The target was a flavodoxin-like domain-containing protein from Thermotogae.

Target sequence: MIGVKLCAVYYSRSGSTKEIAESFSDSIGAELFKLEEKKPLKSISGLYALLGLGSPLKEPLPDIGSFEFLVLLTPIYAWHPSPQMNTFVNNADLKGKSVFLVGVGAGETNEKALKRFSAKAEKAGAKVVGTKNFKGLQIKQDLKEVRSNLIESGKQLAGIIERLVQ

Starting minibinder sequence: QHLADLTDAEMAASIEDAVGRLSPADEAELDRLVEEGFYAAGEELRNLERQEIAVLRRHPSPSANIVIQAYEEELAQ

A model of the two together, with the target as the first chain:
């Protein structure tokens, strides 16, 4: 079926990215790795995002050495990927790997953030093969209200990735 | 100050210093504004960012000026 060994790596703050990543992994049969914060940073995390900085992750990072293709999923804040994903991209060995980049955010700024995410991944030596944005929680929504949409987004992503890796 | 001349470590230190100078009440206000920003976009996000700047301006320092400049450059885009 899929001739390329692939996995997904995600960070999630409020659960939107987690729901999409889990639905994707379940649909395509991919191994799934969660990035975990070393410490909660609160407002500092948002300011790190604003400046495109990386924040500390729990070690060891996911062992992605055997995977040729990675799907990277991150919430979007202030037109940037999350600081946790920035740390992963900066420190994981992505040289020579194909990556597909997914942003999850409130809306209209994801295009700028995905260009920034692509530039970071390319600087780390990855080949960016595509990007996609999905809507996560909006202001005043509960995760339960949008869970079916997030599950559908993950299935849509699985279809996109299956076509790319054929 | 030319932000492009600062390393990532210098920028991170500026953030930590600027936040560290806030009163507990103002730090809590900044936390709330940033948290709301995770669920906002467009003009609502820009308005939250302007309020974050206002919090930082209440505690002036060279570090706060660096962080405020970063906000202002982002808002100008």
């Amino acid at each position: 079926m899929i001739g390329v060994k692939l996995c997904a790596v995600y960070y999630s703050r409020s659960g939107s990215t987690k729901e999409i990543a889990e639905s994707f992994s379940d649909s395509i049969g991919a191994e799934l790795f969660k990035l975990e914060e070393k410490k909660p940073l609160k407002s500092i995390s948002g300011l790190y995002a604003l400046l495109g900085l990386g924040s500390p992750l729990k070690e060891p990072l996911p062992d992605i050495g055997s995977f040729e293709f990675l799907v990277l999923l991150t919430p979007i804040y202030a037109w940037h990927p999350s600081p946790q994903m920035n740390t992963f991209v900066n420190n994981a060995d992505l040289k020579g790997k194909s990556v597909f980049l997914v942003g999850v955010g409130a809306g209209e700024t994801n295009e700028k953030a995905l260009k920034r995410f692509s530039a970071k991944a390319e600087k780390a030596g990855a080949k960016v093969v595509g990007t996609k944005n999905f809507k996560g929680l909006q202001i005043k929504q509960d995760l339960k209200e949008v869970r079916s949409n997030l599950i559908e987004s993950g299935k849509q992503l699985a279809g996109i990735i299956e076509r790319l890796v054929q | 100050q030319h932000l492009a001349d600062l390393t990532d470590a210098e920028m991170a230190a500026s953030i930590e210093d600027a936040v560290g100078r806030l009163s507990p009440a103002d730090e809590a206000e900044l936390d709330r504004l940033v948290e709301e920003g995770f669920y906002a976009a467009g003009e609502e996000l820009r308005n939250l960012e302007r309020q974050e700047i206002a919090v930082l301006r209440r505690h002036p320092s060279p570090s706060a000026n660096i962080v405020i400049q970063a906000y202002e450059e982002e808002l100008a885009q």

Every structure and binding outcome described here was computed rather than measured.

The first round made two changes to the starting design, which served as the reference: E35K and F38Y, both in helix 2. Binder Glu35 had formed a salt bridge with target Arg13, while Phe38 had rested against target Arg13 and Tyr77. Swapping in the pair was predicted to leave a weaker binder, so neither was kept. Tyr38 added a hydrogen bond to target Arg13, but Lys35 found no steady partner, and binder Asp31 and Tyr39 lost hydrogen bonds. Placing a positive charge near an arginine was the likely problem.

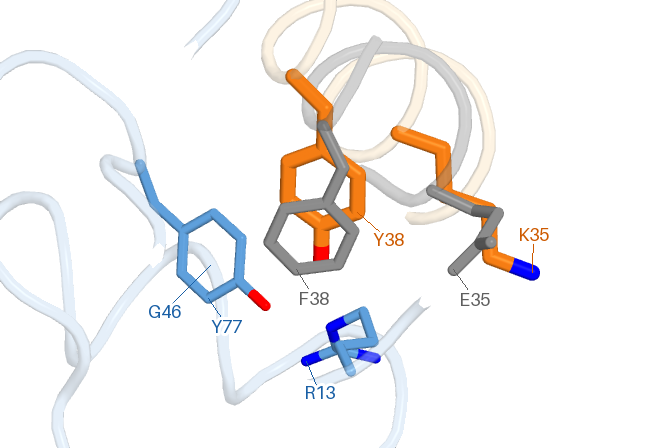
F38Y and E35K beside target Arg13 and Tyr77, with old side chains in gray, new ones in orange and target residues in blue. Here and below, any dashes link polar atoms that lie close in one sampled model; some don't hold up in repeat predictions, and the text doesn't count them.

The second round combined I15F and G42H. In helix 1, Ile15 had nestled among target Ile44, Leu47, Tyr48 and Leu51; the binder's loop residue Gly42 had no steady contact. In this model, the changes appeared to leave the design far worse at binding, and they were dropped. Phe15 held only target Leu47 and Tyr48, while His42 grazed the target around Trp79 and Gly107. A rigid ring may have fitted this hydrophobic patch poorly, although replacing a flexible glycine could also have hurt.

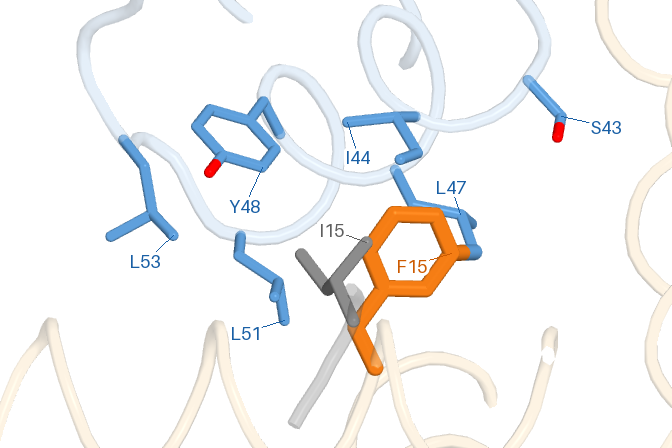
I15F among target Ile44, Leu47, Tyr48 and Leu51.

Next came E16G and E44P. Binder Glu16, in helix 1, had hydrogen-bonded to target Tyr48, whereas Glu44, in helix 3, had no lasting contact. The computed outcome against the reference was a loss, and both were discarded. Neither new residue engaged the target. Glycine and proline both tend to destabilize helices, so the cost may have lain in the binder's own fold.

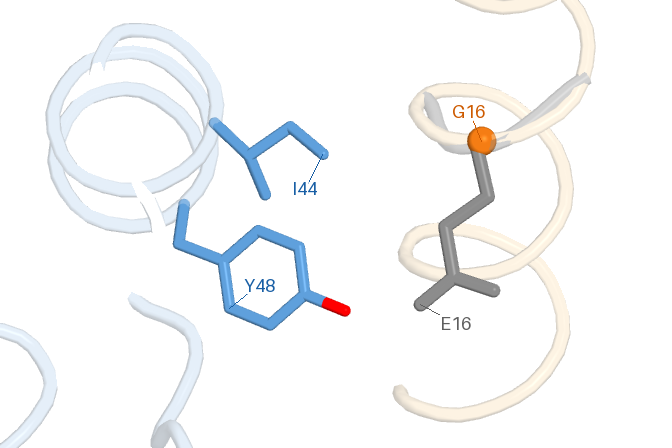
E16G near target Ile44 and Tyr48.

The fourth round paired F38Y with A40V. Phe38 had lain against target Arg13 and Tyr77, and Ala40, in a binder loop, had brushed target Ala106. Per the model, the pair probably enhanced recognition, and this variant became the reference. Tyr38 kept the same partners, Val40 lightly touched target Ala106 and Ile139, and binder Val34 gained contact with target Tyr77. Fuller packing may have helped, but neither change could be credited alone.

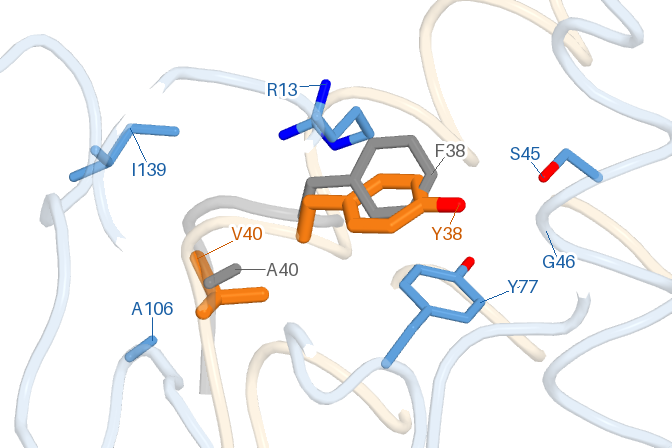
F38Y and A40V with target Arg13, Tyr77, Ala106 and Ile139.

The fifth round tested V67N in helix 4, where Val67 had only skimmed target Leu47. The variant performed better than the reference in the prediction and replaced it. Asn67 itself made just glancing contact with target Leu47 and Leu51. Elsewhere, binder Leu3 met target Leu51, Val40 settled against target Ile139, and Glu74 hydrogen-bonded to target His80, though Glu16 lost its bond to target Tyr48. The benefit therefore seemed indirect, perhaps a small shift in how the binder sat.

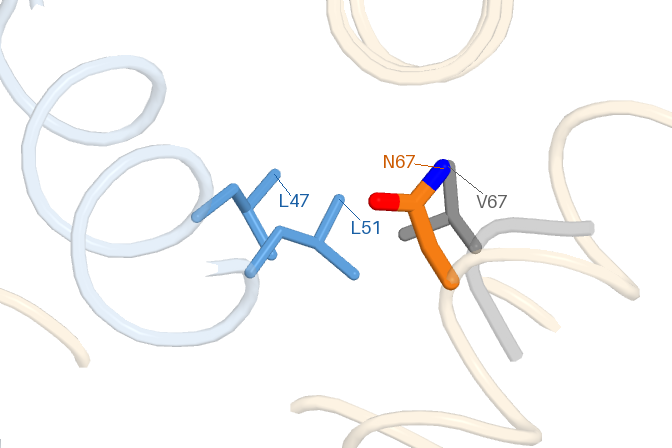
V67N beside target Leu47 and Leu51.

I15L and Y39I followed. Ile15 had contacted target Ile44, Leu47, Tyr48 and Leu51. Tyr39, at the end of helix 2, had lain along target Ser14, Leu137, Gln138 and Ile139, bonding backbone to backbone with the last. With these changes, recognition was expected to deteriorate sharply, so the reference stood. The binder adopted a different pose, with Ile39 against target Gly54, Ser55 and Thr87, and Leu15 trading target Leu51 for Tyr77. One or both original residues probably helped set its orientation.

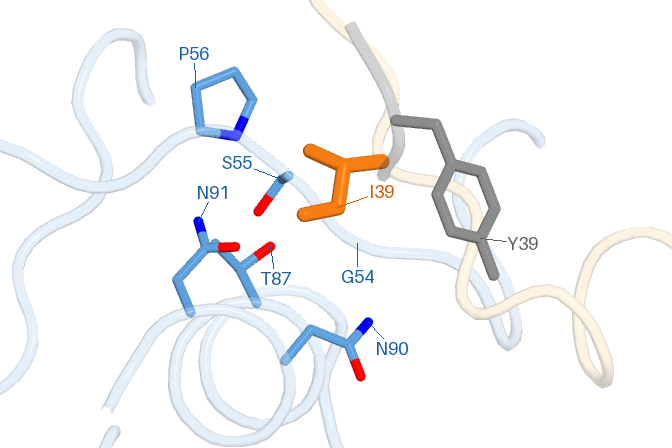
Y39I near target Gly54, Ser55 and Thr87, with the old binder laid onto the new pose.

The seventh round introduced E16T and E35Y. Glu16 had been in faint contact with target Ile44 and Tyr48, and Glu35 had paired with target Arg13. Swapping these in gave a much weaker predicted binder, which was set aside. Neither Thr16 nor Tyr35 held a steady contact. As in the first round, the missing salt bridge offered the simplest explanation.

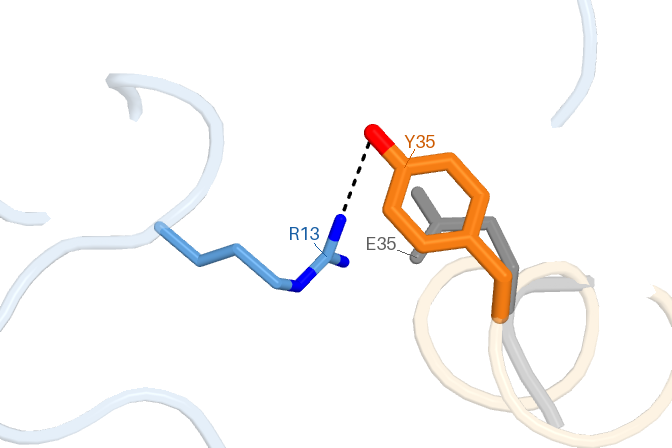
E35Y with target Arg13.

The eighth round joined E35Y to E74W. Glu35 had bridged to target Arg13, while Glu74, in helix 4, had touched target Leu50 and Trp79, hydrogen-bonded to His80 and formed a salt bridge with Arg116. In this model, the binder appeared far worse at binding, and the reference remained. Tyr35 hardly reached target Arg13; Trp74 lay against target Leu50, Ala78, Trp79 and His80 without the polar bonds. Aromatic bulk apparently could not replace acids facing the target's arginines.

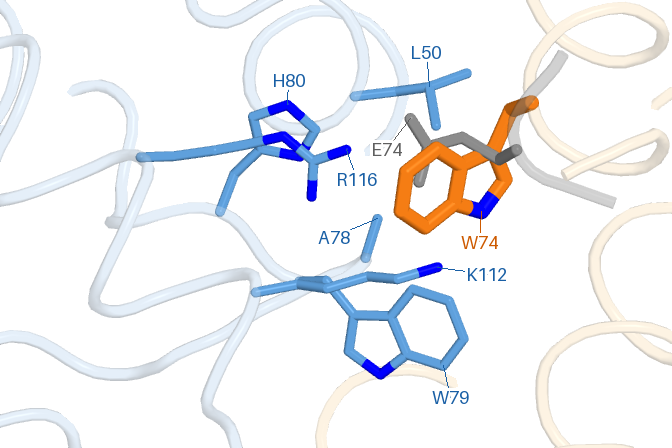
E74W among target Leu50, Trp79, His80 and Arg116.

Then came D8Y and Y38M. Asp8, in helix 1, had leaned on target Leu53, and Tyr38 on target Arg13 and Tyr77. Compared with the reference, the modelled outcome was a loss, and neither change was retained. Both new residues kept those partners, though binder Val34 parted from target Tyr77. The contacts explained little; flexible methionine may have supported this region less well than a ring.

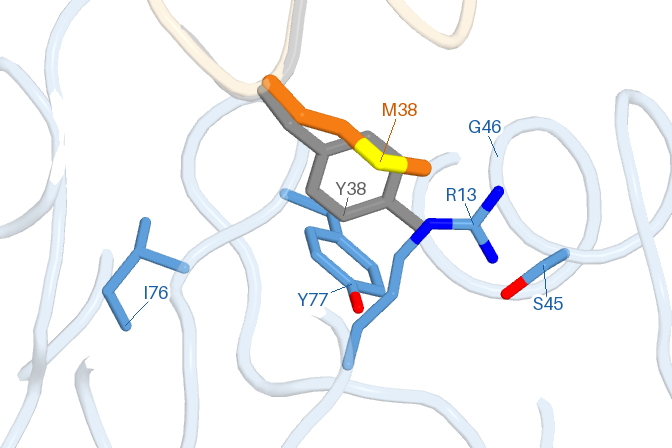
Y38M beside target Arg13 and Tyr77.

The tenth round tried A12I and N67D. Ala12, in helix 1, had grazed target Tyr48 and Leu53, as Asn67 had target Leu47 and Leu51. Per the model, the pair probably impaired recognition severely, and it was dropped. Ile12 pressed on target Tyr48 and Asp67 on target Leu47, but binder Leu3 and Ile15 both lost target Leu51. The extra bulk may have displaced helix 1, or a charge beside leucines may have been costly to bury.

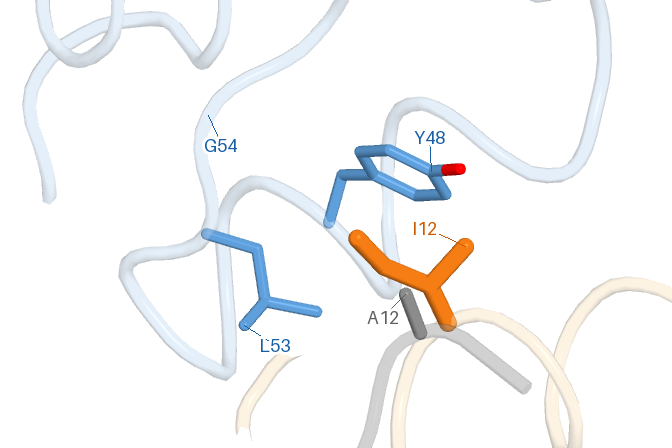
A12I near target Tyr48 and Leu53.

The next changes were V34L and A41S. Val34, in helix 2, had contacted target Ser43 and Tyr77, and the binder's loop residue Ala41 had sat against target Ala106. The variant was predicted to outperform the reference and took its place. Leu34 touched target Ser43 and Leu47, while Ser41 stayed on target Ala106. Leucine's longer reach toward the hydrophobic target helix might have helped, but some contacts elsewhere disappeared, and the changes were not tested separately.

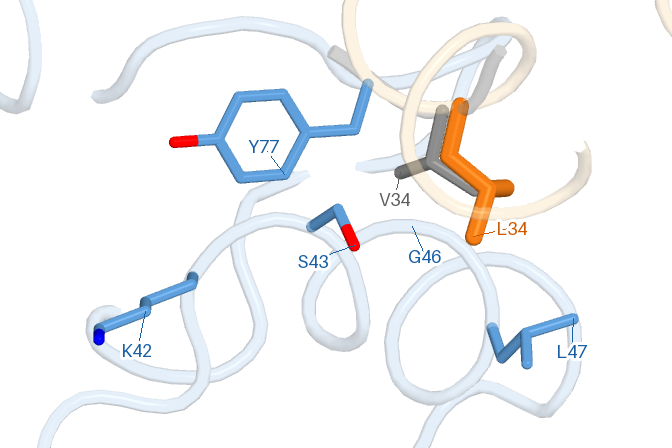
V34L with target Ser43, Leu47 and Tyr77.

The twelfth round combined Y38M and Y71F. Tyr38 had touched target Arg13, Ser43 and Tyr77 and hydrogen-bonded to the target backbone at Lys42, Ser43 and Gly46. Tyr71, in helix 4, had covered target Leu47 and Leu50. With both made, predicted recognition deteriorated greatly, so the reference was unchanged. Met38 and Phe71 kept their packing partners, but those hydrogen bonds vanished, as did binder Glu74's salt bridge to target Lys112. Losing the ring at position 38 was again a plausible cause, though Tyr71's hydroxyl might also have mattered.

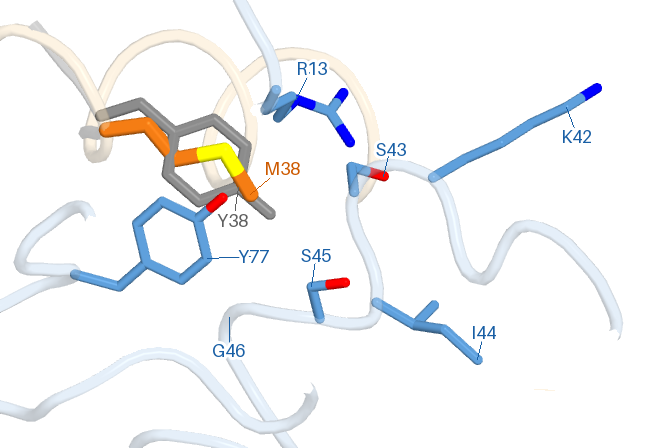
Y38M among target Arg13, Lys42, Ser43, Gly46 and Tyr77.

The thirteenth round brought M11K and Y38F. Met11, in helix 1, had lain across target Leu51 and Leu53, and Tyr38 had the packing and hydrogen bonds just described. Swapping in the pair yielded a stronger predicted binder, which became the reference. Lys11 kept both leucine contacts, presumably through its hydrocarbon stem. Phe38 fitted against target Arg13, Ser43, Gly46 and Tyr77 without hydrogen bonds, suggesting that the ring mattered more than the hydroxyl. Which change drove the gain was unresolved.

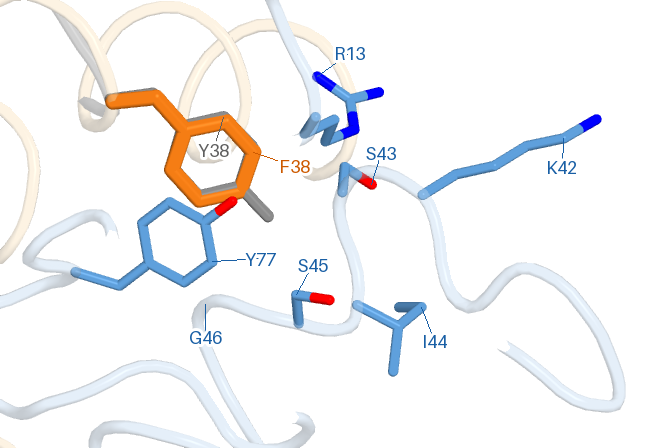
Y38F among target Arg13, Ser43, Gly46 and Tyr77.

I15F was then paired with V40Y. Ile15 had engaged target Leu47, Tyr48 and Leu51, and Val40 had rested on target Ile139. In this model, the changes appeared to make binding far worse, and both were rejected. Tyr40 kept its partner, but Phe15 exchanged target Leu51 for Ile44, and binder Ala12 and Leu34 lost contacts along the same target helix. This echoed the second round, hinting that phenylalanine at position 15 disturbed the fit.

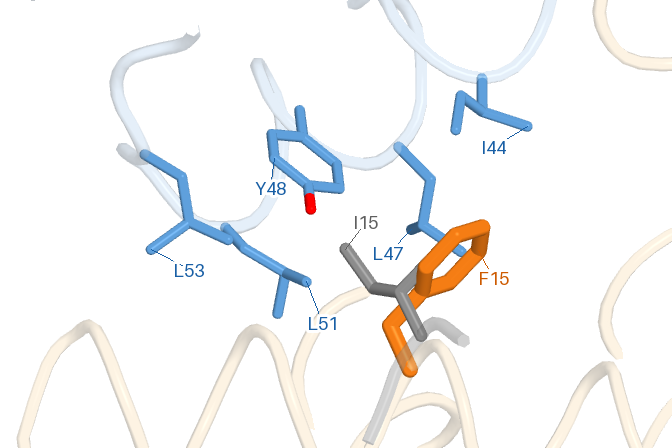
I15F beside target Ile44, Leu47, Tyr48 and Leu51.

The fifteenth round made Y39A and E74K. Tyr39 had spanned target Ser14 and Leu137 through Ile139; Glu74 had touched target Leu50 and Trp79 and bonded with His80, Lys112 and Arg116. The computed outcome relative to the reference was a loss, and neither was carried forward. Ala39 preserved the backbone hydrogen bond to target Ile139 but no longer reached Ser14 or Leu137. Lys74 retained packing but lost the hydrogen bond and salt bridges. Reduced coverage and charge repulsion could each have contributed.

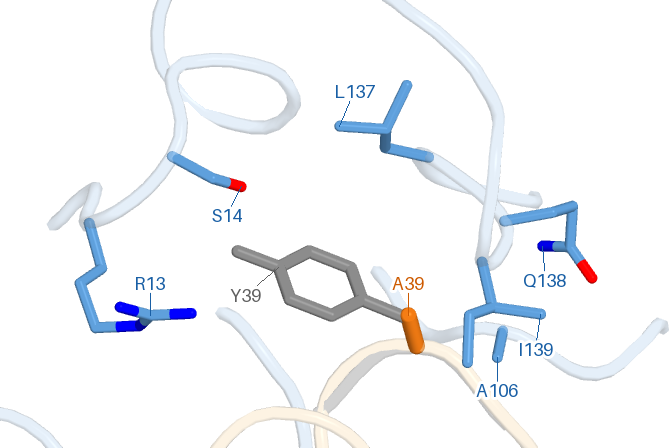
Y39A with target Ser14, Leu137, Gln138 and Ile139.

The sixteenth round tested V40A and E49F. Val40 had contacted target Ile139, while Glu49, in helix 3, had skimmed target Ala78 and Trp79. Per the model, recognition was probably about the same, and the reference stayed. Ala40 gave up target Ile139 and merely brushed Ala106, whereas Phe49 settled against target Leu50, Ala78 and Trp79. Packing gained at one site may have offset packing lost at the other.

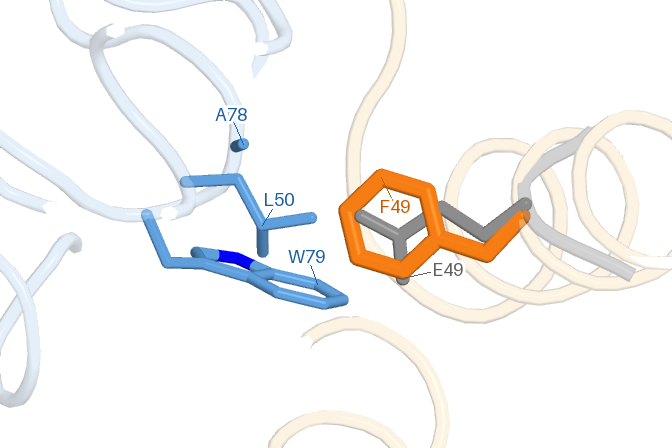
E49F beside target Leu50, Ala78 and Trp79.

The best design overall came from the thirteenth round. It carried M11K, V34L, A40V, A41S and V67N, with position 38 back at phenylalanine. Its predicted binding was far better than that of the starting design, and its interface was modelled with confidence.

Final sequence: QHLADLTDAEKAASIEDAVGRLSPADEAELDRLLEEGFYVSGEELRNLERQEIAVLRRHPSPSANINIQAYEEELAQ

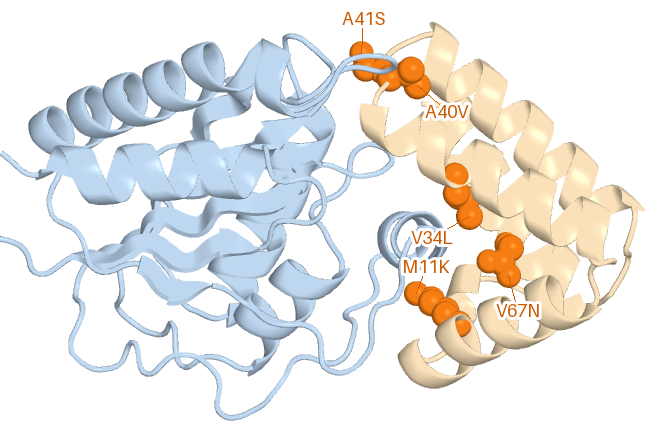
The whole final complex, with the target in pale blue, the binder in pale orange and side chains that differ from the start as orange spheres.

The predictions favored a binder that covered the target's hydrophobic stretch from Leu47 to Leu53, using branched aliphatic side chains at Ile15 and Leu34, supported by Ala70, Tyr71 and the long stem of Lys11. Beside that patch, neutral Asn67 was preferred to valine, the only change tested alone. They also favored an aromatic ring at binder position 38 against target Arg13 and Tyr77, and binder Tyr39 and Val40 against the target loop around Ile139. Acids suited the target's basic residues, with binder Glu35 facing target Arg13 and binder Glu74 facing target Lys112 and Arg116.

The disfavored variants removed those acids, put phenylalanine or leucine at binder position 15, lost the ring at 38 or 39, combined bulk at 12 with a charge at 67, or placed glycine and proline in helices. Because all those changes came in pairs, the firmest warnings were the ones that recurred: replacing Glu35 or Glu74, and introducing Phe15 or Met38.